Researcher: How does an antibody grip a largely helical surface where leucines lie among charged and polar side chains, so that burying the greasy parts risks stripping water from their neighbours? The target is a thiamine-binding protein domain-containing protein from Bacillaceae.

Target: MSTVLAGIQLLPNLKEDHTGGMIDHSLQLVEKSGLRYEVGPLETVVEGDLDSVMSLIQSIQEDAIQTGADELLSHVKIHYRKDGVSFEDKK

Starting antibody Fv: VH: EVQLVQSGAEVKKPGESLKISCKGSGYKFTSYIIGWVRQMPGKGLEWMGMIMVNSGLIRYSPSFQGQVTISADKSITTAYLQWSSLKASDTAMYYCARIGYGGDDEYFYPWGQGTLVTVSS VL: DIVMTQTPLSSPVTLGQPASISCRSSQSILGVVGINYLSWLQQRPGQPPRLLIYKASNRASGVPDRFSGSGAGTDFTLKISRVEAEDVGVYYCMQDNRATVTFGGGTKVEIK

Predicted starting complex, target first:
Amino acid sequence: MSTVLAGIQLLPNLKEDHTGGMIDHSLQLVEKSGLRYEVGPLETVVEGDLDSVMSLIQSIQEDAIQTGADELLSHVKIHYRKDGVSFEDKK
Amino acid sequence: EVQLVQSGAEVKKPGESLKISCKGSGYKFTSYIIGWVRQMPGKGLEWMGMIMVNSGLIRYSPSFQGQVTISADKSITTAYLQWSSLKASDTAMYYCARIGYGGDDEYFYPWGQGTLVTVSS
Amino acid sequence: DIVMTQTPLSSPVTLGQPASISCRSSQSILGVVGINYLSWLQQRPGQPPRLLIYKASNRASGVPDRFSGSGAGTDFTLKISRVEAEDVGVYYCMQDNRATVTFGGGTKVEIK
């Protein structure tokens, strides 16, 4: 099973300034996914098999729209290596 | 009213397949997680796994990985727990529960009424 | 895995008297946004589990105010201020950190 690292940054477009609450909601969803993750100042990095990571990205985006965003720009970077990549590889 | 209604009791033989259901109503099904819990006769509660309904992301407890399949059908607001080959040790009560993950959402509310599965020769 | 240890295993209580149940986790269950993912469940005889308390201290809808939860980090308490006959059953603490869910072993509350 090959693991990836994905950097995820959500840039919601809201009528009001609700971004703080939406980011917290998204972080709780990442936490509930059970995937390993680290919250950074610019993005959240998650680790998992490709299918699980892509599914989580989908869940986060759909949840953000549902919780009030009219549109969402998502920046996603995926480090994909044939033999897998993990947080331990980045130390 | 927010409800989870499970399929009825099952009496099965070892080696048979089974798929039990958990239908949600009274809320936006795709906004929540559905989890599955086993309770063996006279025992406590055991976590089996969950599904994020909006994307289909599934996480199994290590004890149940490869033993069951969790799934959902958004079009009929129903989650499923499935065995390809039942064992006598699968005899238990099985519960589904709705799991929130933000805001003022209640965690593990509501619970389904349970599905008794009896597997015997 | 996070181990949840409940005490006592059995709590016989006189009607109208208080009951207190303790739950200890083997490591902190404080979540990413400062939420303690600790719930308390009640299971009456022959019934499914019922949510009493979530996020350590929030009473679920329809739960009487004689039930209260407290605690943070690794040590949590459920209190019933005045036990009534309908409170008979098994109470479980439960943690839900990072989709790894574990239950305490249960505490049987009964009327003596």

Modeller: Buried polar groups generally need partners to replace that water. Every structure and binding outcome here is a computed prediction, with no assay behind it. Numbering is sequential along each chain, rather than by an antibody scheme.

Researcher: Heavy-chain I99 has no steady contact with the target. What does I99D do?

Modeller: Predicted binding is about the same, so the start remains the running best. The aspartate forms a salt bridge with target K32, but some packing disappears elsewhere, which may offset it.

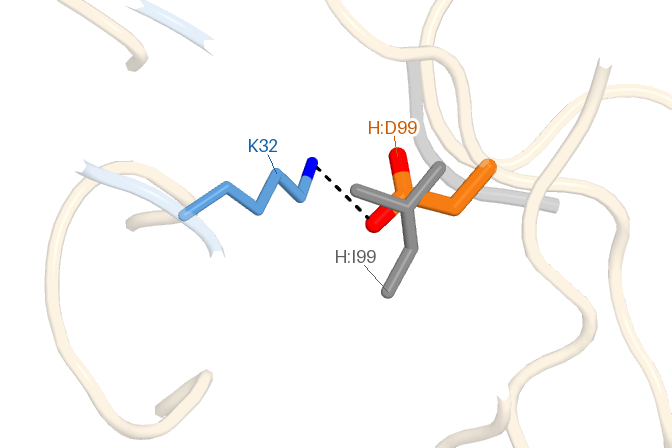
Heavy-chain I99D and target K32, with the old side chain gray, the new one orange and the target blue. The close-ups each come from a single predicted structure, whose polar contacts are dashed; the text goes by what most predictions agree on, which may be fewer bonds.

Researcher: What about heavy-chain K28T, L57Q and G103N together? L57 rests against target S33, S52 and S55, while K28 grazes target Q66 and G103 grazes target H25 and Q28.

Modeller: That variant is a far poorer predicted binder, and it cannot be placed reliably on the target. Losing the hydrophobic leucine may matter, but the mutations cannot be separated.

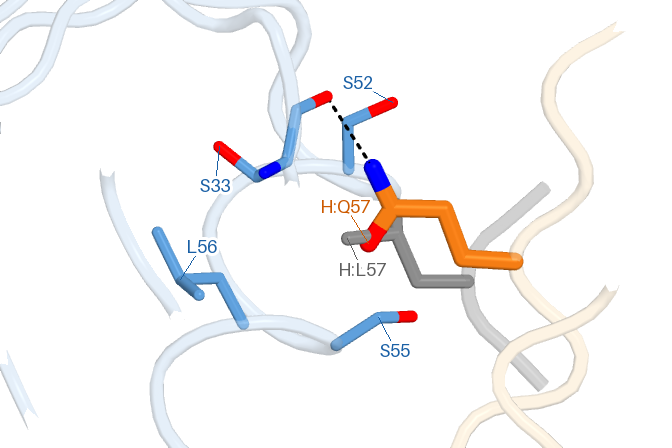
Heavy-chain L57Q with target S33, S52, S55 and L56.

Researcher: Heavy-chain Y101 lies against target H25, L29, K32 and D63. How does Y101W fare?

Modeller: It is expected to make little difference. Tryptophan keeps those neighbours and adds a hydrogen bond to target D63, so a larger ring seems tolerated but unrewarded.

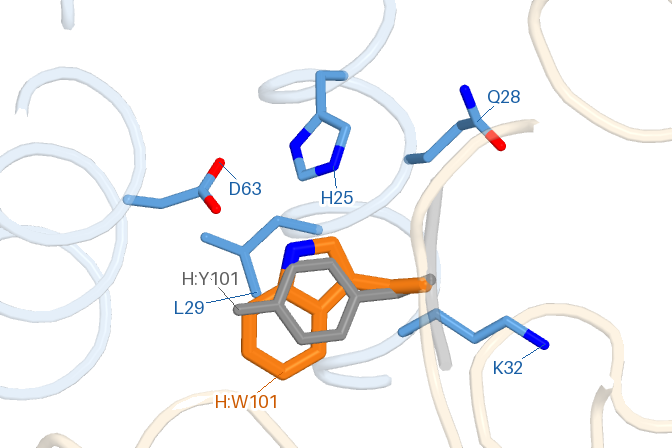
Heavy-chain Y101W with target H25, L29, K32 and D63.

Researcher: And light-chain V32P? The valine contacts target L27, E31 and Y37, with a backbone hydrogen bond to that glutamate.

Modeller: It is expected to hurt. The hydrogen bond goes, and proline only brushes target E31 and Y37. Its rigid ring and missing amide hydrogen probably suit this loop poorly.

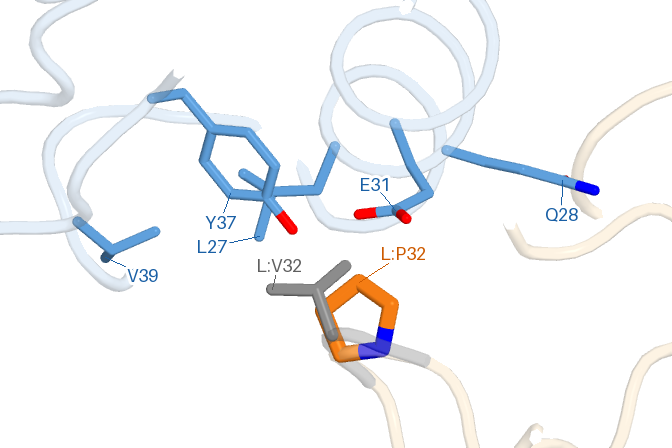
Light-chain V32P with target L27, E31 and Y37.

Researcher: Take heavy-chain S31Y and M52F with light-chain Y37F and A99S. On the target, the serine hydrogen-bonds to Q66, the methionine contacts L29, K32 and S33, the tyrosine bonds to E31 and touches K32, and the alanine skims E31 through G34.

Modeller: The result is a poorer predicted binder. There is no dependable model of the complex, so contacts cannot explain why.

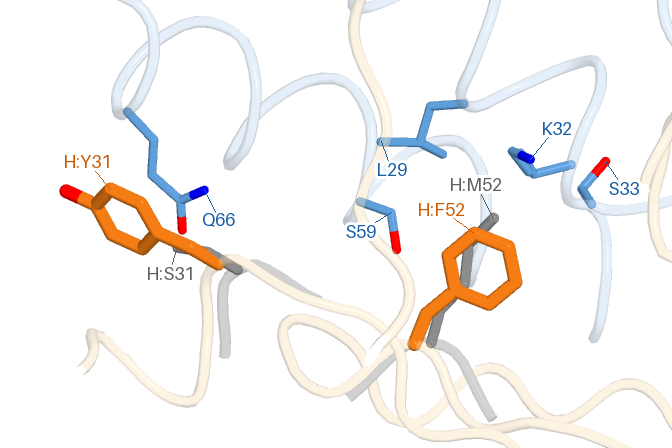
Heavy-chain M52F and S31Y with target L29, K32, S33, S59 and Q66.

Researcher: What if only that tyrosine beside target E31 and K32 changes, as light-chain Y37R?

Modeller: This is a better predicted binder and becomes the running best. The arginine's contacts don't explain it, since it loses the tyrosine's interactions and sits near the like-charged target K32. The benefit may be indirect: heavy-chain I33 and M50 now meet that lysine, and heavy-chain N54 gains a backbone hydrogen bond to target Q58.

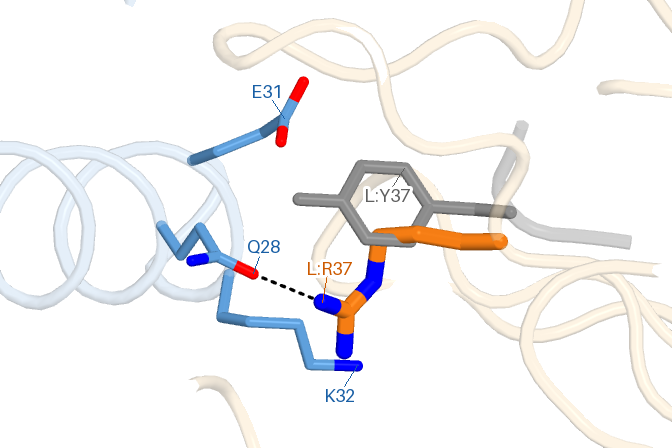
Light-chain Y37R with target Q28, E31 and K32.

Researcher: On that background, consider heavy-chain M50E and G103S with light-chain N97I and R98Q. The methionine contacts target K32. The others only graze the target: glycine at H25, asparagine at E31, arginine at E31, K32 and L35.

Modeller: Together they are expected to hurt. The glutamate forms a salt bridge and the glutamine a backbone hydrogen bond with target K32, while the serine bonds to target Q28. However, light-chain D96 loses its backbone bond to the lysine, and the new polar contacts may not repay the water they displace.

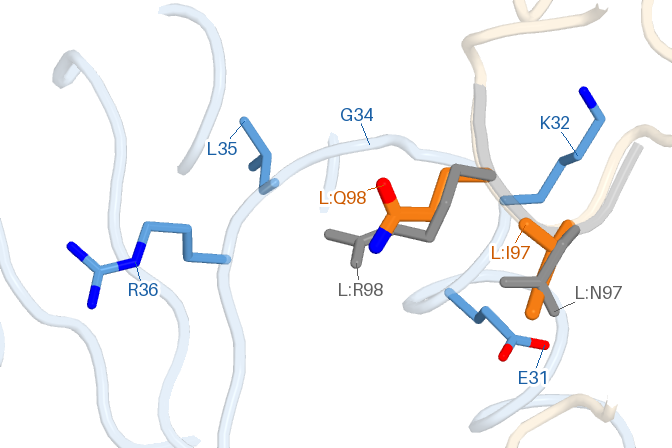
Light-chain R98Q and N97I with target E31, K32, G34 and L35.

Researcher: And light-chain R98K alone, replacing that loosely engaged arginine?

Modeller: Predicted binding holds level, and the running best stands. Lysine gains a backbone hydrogen bond to target K32, but keeping the charge apparently changes little overall.

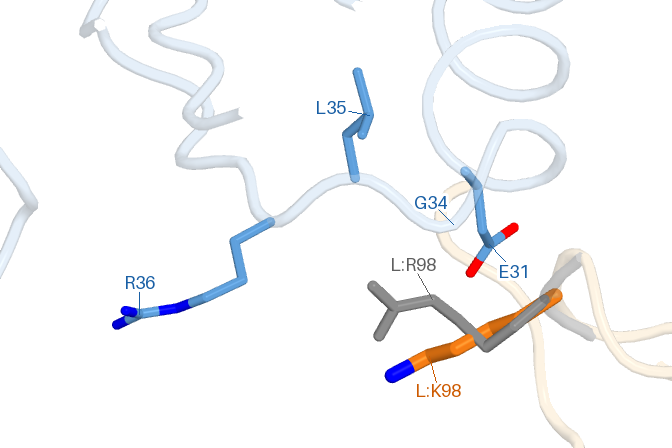
Light-chain R98K with target E31, G34, L35 and R36.

Researcher: What of heavy-chain L57F, I99D and Y101T with light-chain N97T? On the target, the leucine contacts S33, S52, S55 and L56, and the tyrosine contacts H25 and L29 and bonds to D63. The isoleucine brushes target K32, and the asparagine target E31.

Modeller: The combination is expected to help, and all four carry forward. Phenylalanine also reaches target L35, aspartate pairs with target K32, and heavy-chain T101 hydrogen-bonds to target H25 and D63. Light-chain T97 stays peripheral. Fuller hydrophobic packing may contribute, though this variant isolates no mutation.

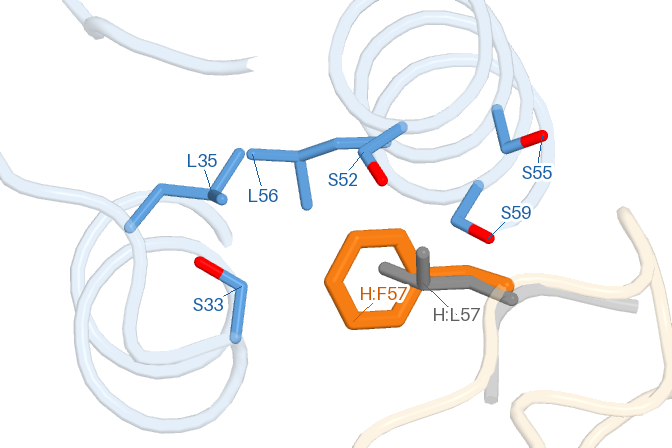
Heavy-chain L57F with target S33, L35, S52, S55 and L56.

Researcher: Suppose two of those revert, as heavy-chain F57L and T101Y, alongside heavy-chain Y109N, at a position without steady target contact.

Modeller: That gives a poorer predicted binder. Leucine keeps only target S55 and L56, tyrosine lacks the threonine's hydrogen bonds, and the asparagine makes no lasting contact. Either loss could contribute.

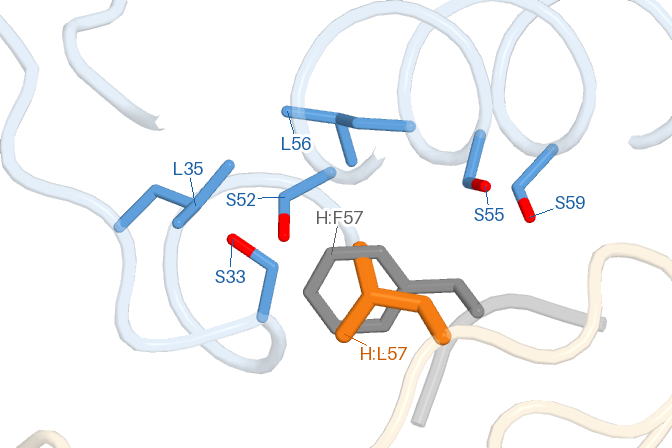
Heavy-chain F57L with target S33, L35, S52, S55 and L56.

Researcher: Heavy-chain F57 sits among target S33, L35, S52, S55 and L56. What does F57W do?

Modeller: It is expected to hurt badly. Tryptophan loses target S52 and S55, and heavy-chain S55 loses its hydrogen bond to the backbone of target S55. The ring is probably too bulky to let the loop settle.

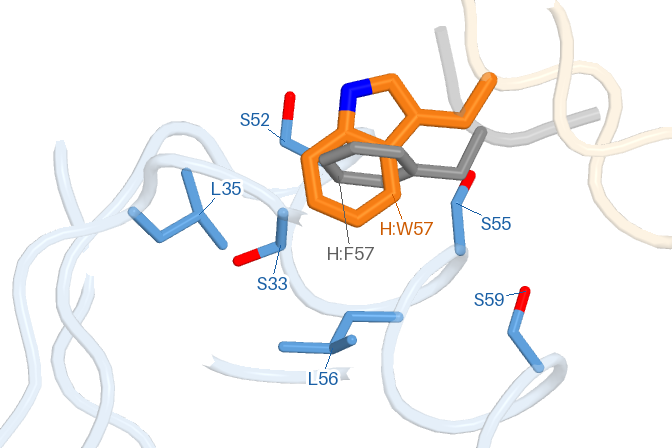
Heavy-chain F57W with target S33, L35, S52, S55 and L56.

Researcher: How about heavy-chain R59N and G102S with light-chain G31N and T97H? The arginine contacts target G34, the heavy-chain glycine has a backbone bond to target H25, and both light-chain residues skim target E31.

Modeller: The prediction is essentially unchanged, so none is kept. The serine adds packing against target H25 and light-chain N31 bonds to target Q28, but packing on target G34 disappears, perhaps an even trade.

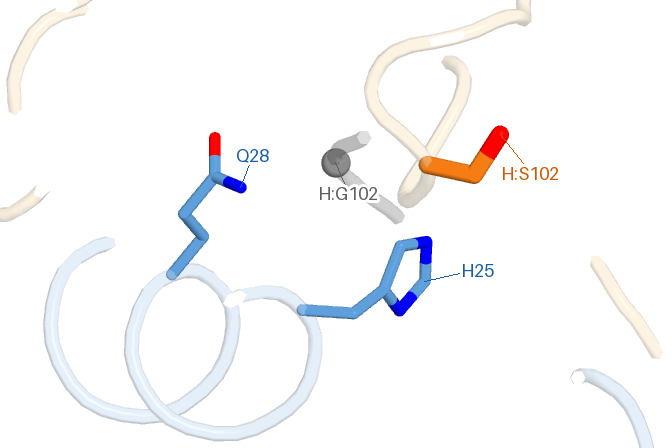
Heavy-chain G102S with target H25 and Q28.

Researcher: Consider heavy-chain N54R with light-chain V33N, R37Y and A99N. On the target, the asparagine bonds to Q58 and S59 and touches E62, the valine contacts D24, L27 and Q28, the arginine lies near K32, and the alanine meets G34.

Modeller: This is a much poorer predicted binder, with no trustworthy placement. It undoes light-chain Y37R and alters several contact residues, so the cause is uncertain.

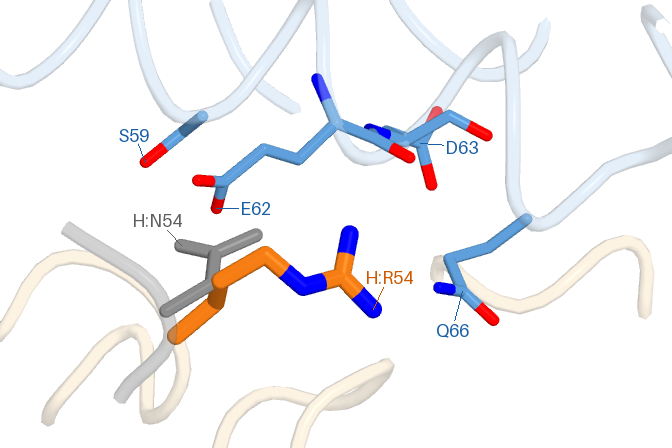
Heavy-chain N54R with target S59, E62, D63 and Q66.

Researcher: And heavy-chain F29Y, S31I and D104P? Only the serine has a steady contact, its hydrogen bond to target Q66.

Modeller: The variant is a better predicted binder and becomes the running best. Isoleucine lies against target S59, D63 and Q66. That glutamine also meets the new tyrosine and forms backbone hydrogen bonds with heavy-chain T30 and I31. Broader coverage of this helix may explain the gain, though the proline could act without touching the target.

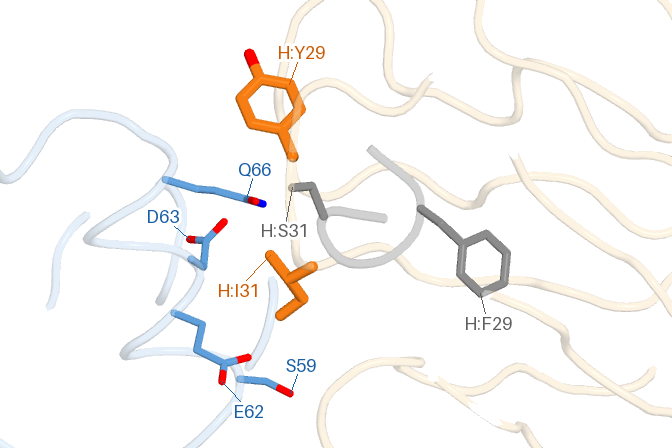
Heavy-chain S31I and F29Y with target S59, E62, D63 and Q66.

Researcher: What does heavy-chain F57L do by itself? The ring still contacts target S33, L35, S52, S55 and L56.

Modeller: Leucine makes a poorer predicted binder. It no longer reaches target L35 or S52, which suggests that phenylalanine contributes by filling this patch.

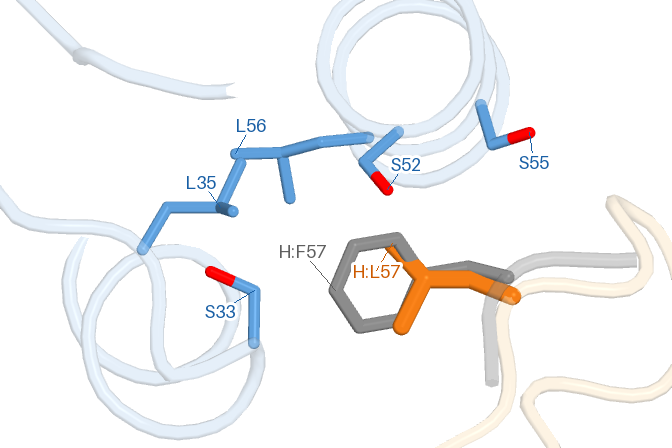
Heavy-chain F57L with target S33, L35, S52, S55 and L56.

Researcher: Heavy-chain S55 touches target S55 and Q58, hydrogen-bonding to the former's backbone and to target S59. What about S55R?

Modeller: It is expected to hurt greatly. Arginine gains a salt bridge with target E62 but loses the backbone bond, while heavy-chain I31 lets go of target Q66 and heavy-chain F57 of target L35. The long side chain likely shifts both loops.

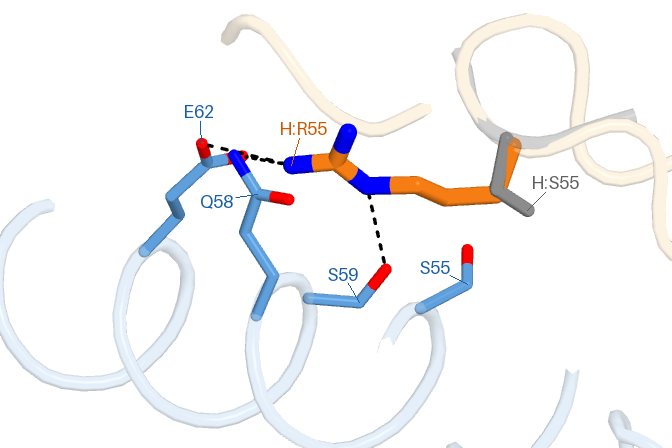
Heavy-chain S55R, with the old binder laid onto the new pose, beside target S55, Q58, S59 and E62.

Researcher: Which design is best overall?

Modeller: The one carrying heavy-chain F29Y, S31I, L57F, I99D, Y101T and D104P with light-chain Y37R and N97T. It is a far better predicted binder than the start, though its interface is modelled with only moderate confidence.

Final design: VH: EVQLVQSGAEVKKPGESLKISCKGSGYKYTIYIIGWVRQMPGKGLEWMGMIMVNSGFIRYSPSFQGQVTISADKSITTAYLQWSSLKASDTAMYYCARDGTGGPDEYFYPWGQGTLVTVSS VL: DIVMTQTPLSSPVTLGQPASISCRSSQSILGVVGINRLSWLQQRPGQPPRLLIYKASNRASGVPDRFSGSGAGTDFTLKISRVEAEDVGVYYCMQDTRATVTFGGGTKVEIK

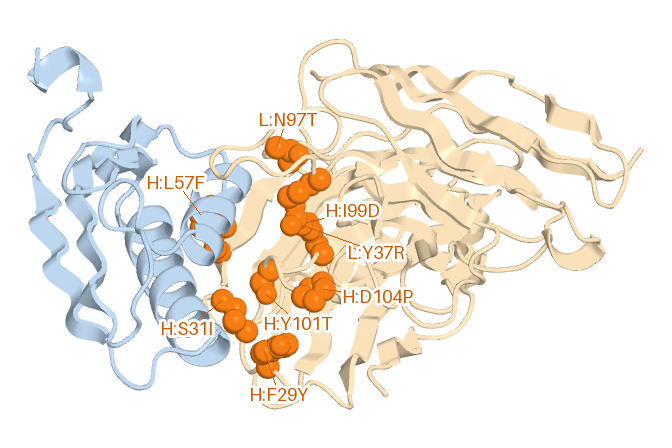
The final complex, with the target pale blue, the binder pale orange and the changed side chains as orange spheres.

Researcher: So what does this target want from a binder?

Modeller: The predictions favor close fit: phenylalanine at heavy-chain 57 against target L35 and L56, a small hydrogen-bonding serine at heavy-chain 55, and valine at light-chain 32 beside target L27 and E31. They also prefer arginine to tyrosine at light-chain 37, for unclear reasons.

Support comes only from combinations for tyrosine and isoleucine at heavy-chain 29 and 31 around target Q66, for threonine at heavy-chain 101, and for aspartate at heavy-chain 99, which joins light-chain D96 in pairing with target K32.

The predictions disfavor leucine and especially tryptophan at heavy-chain 57, arginine at heavy-chain 55, and proline at light-chain 32. An extra salt bridge or hydrogen bond is not reliably expected to help when it costs existing contacts.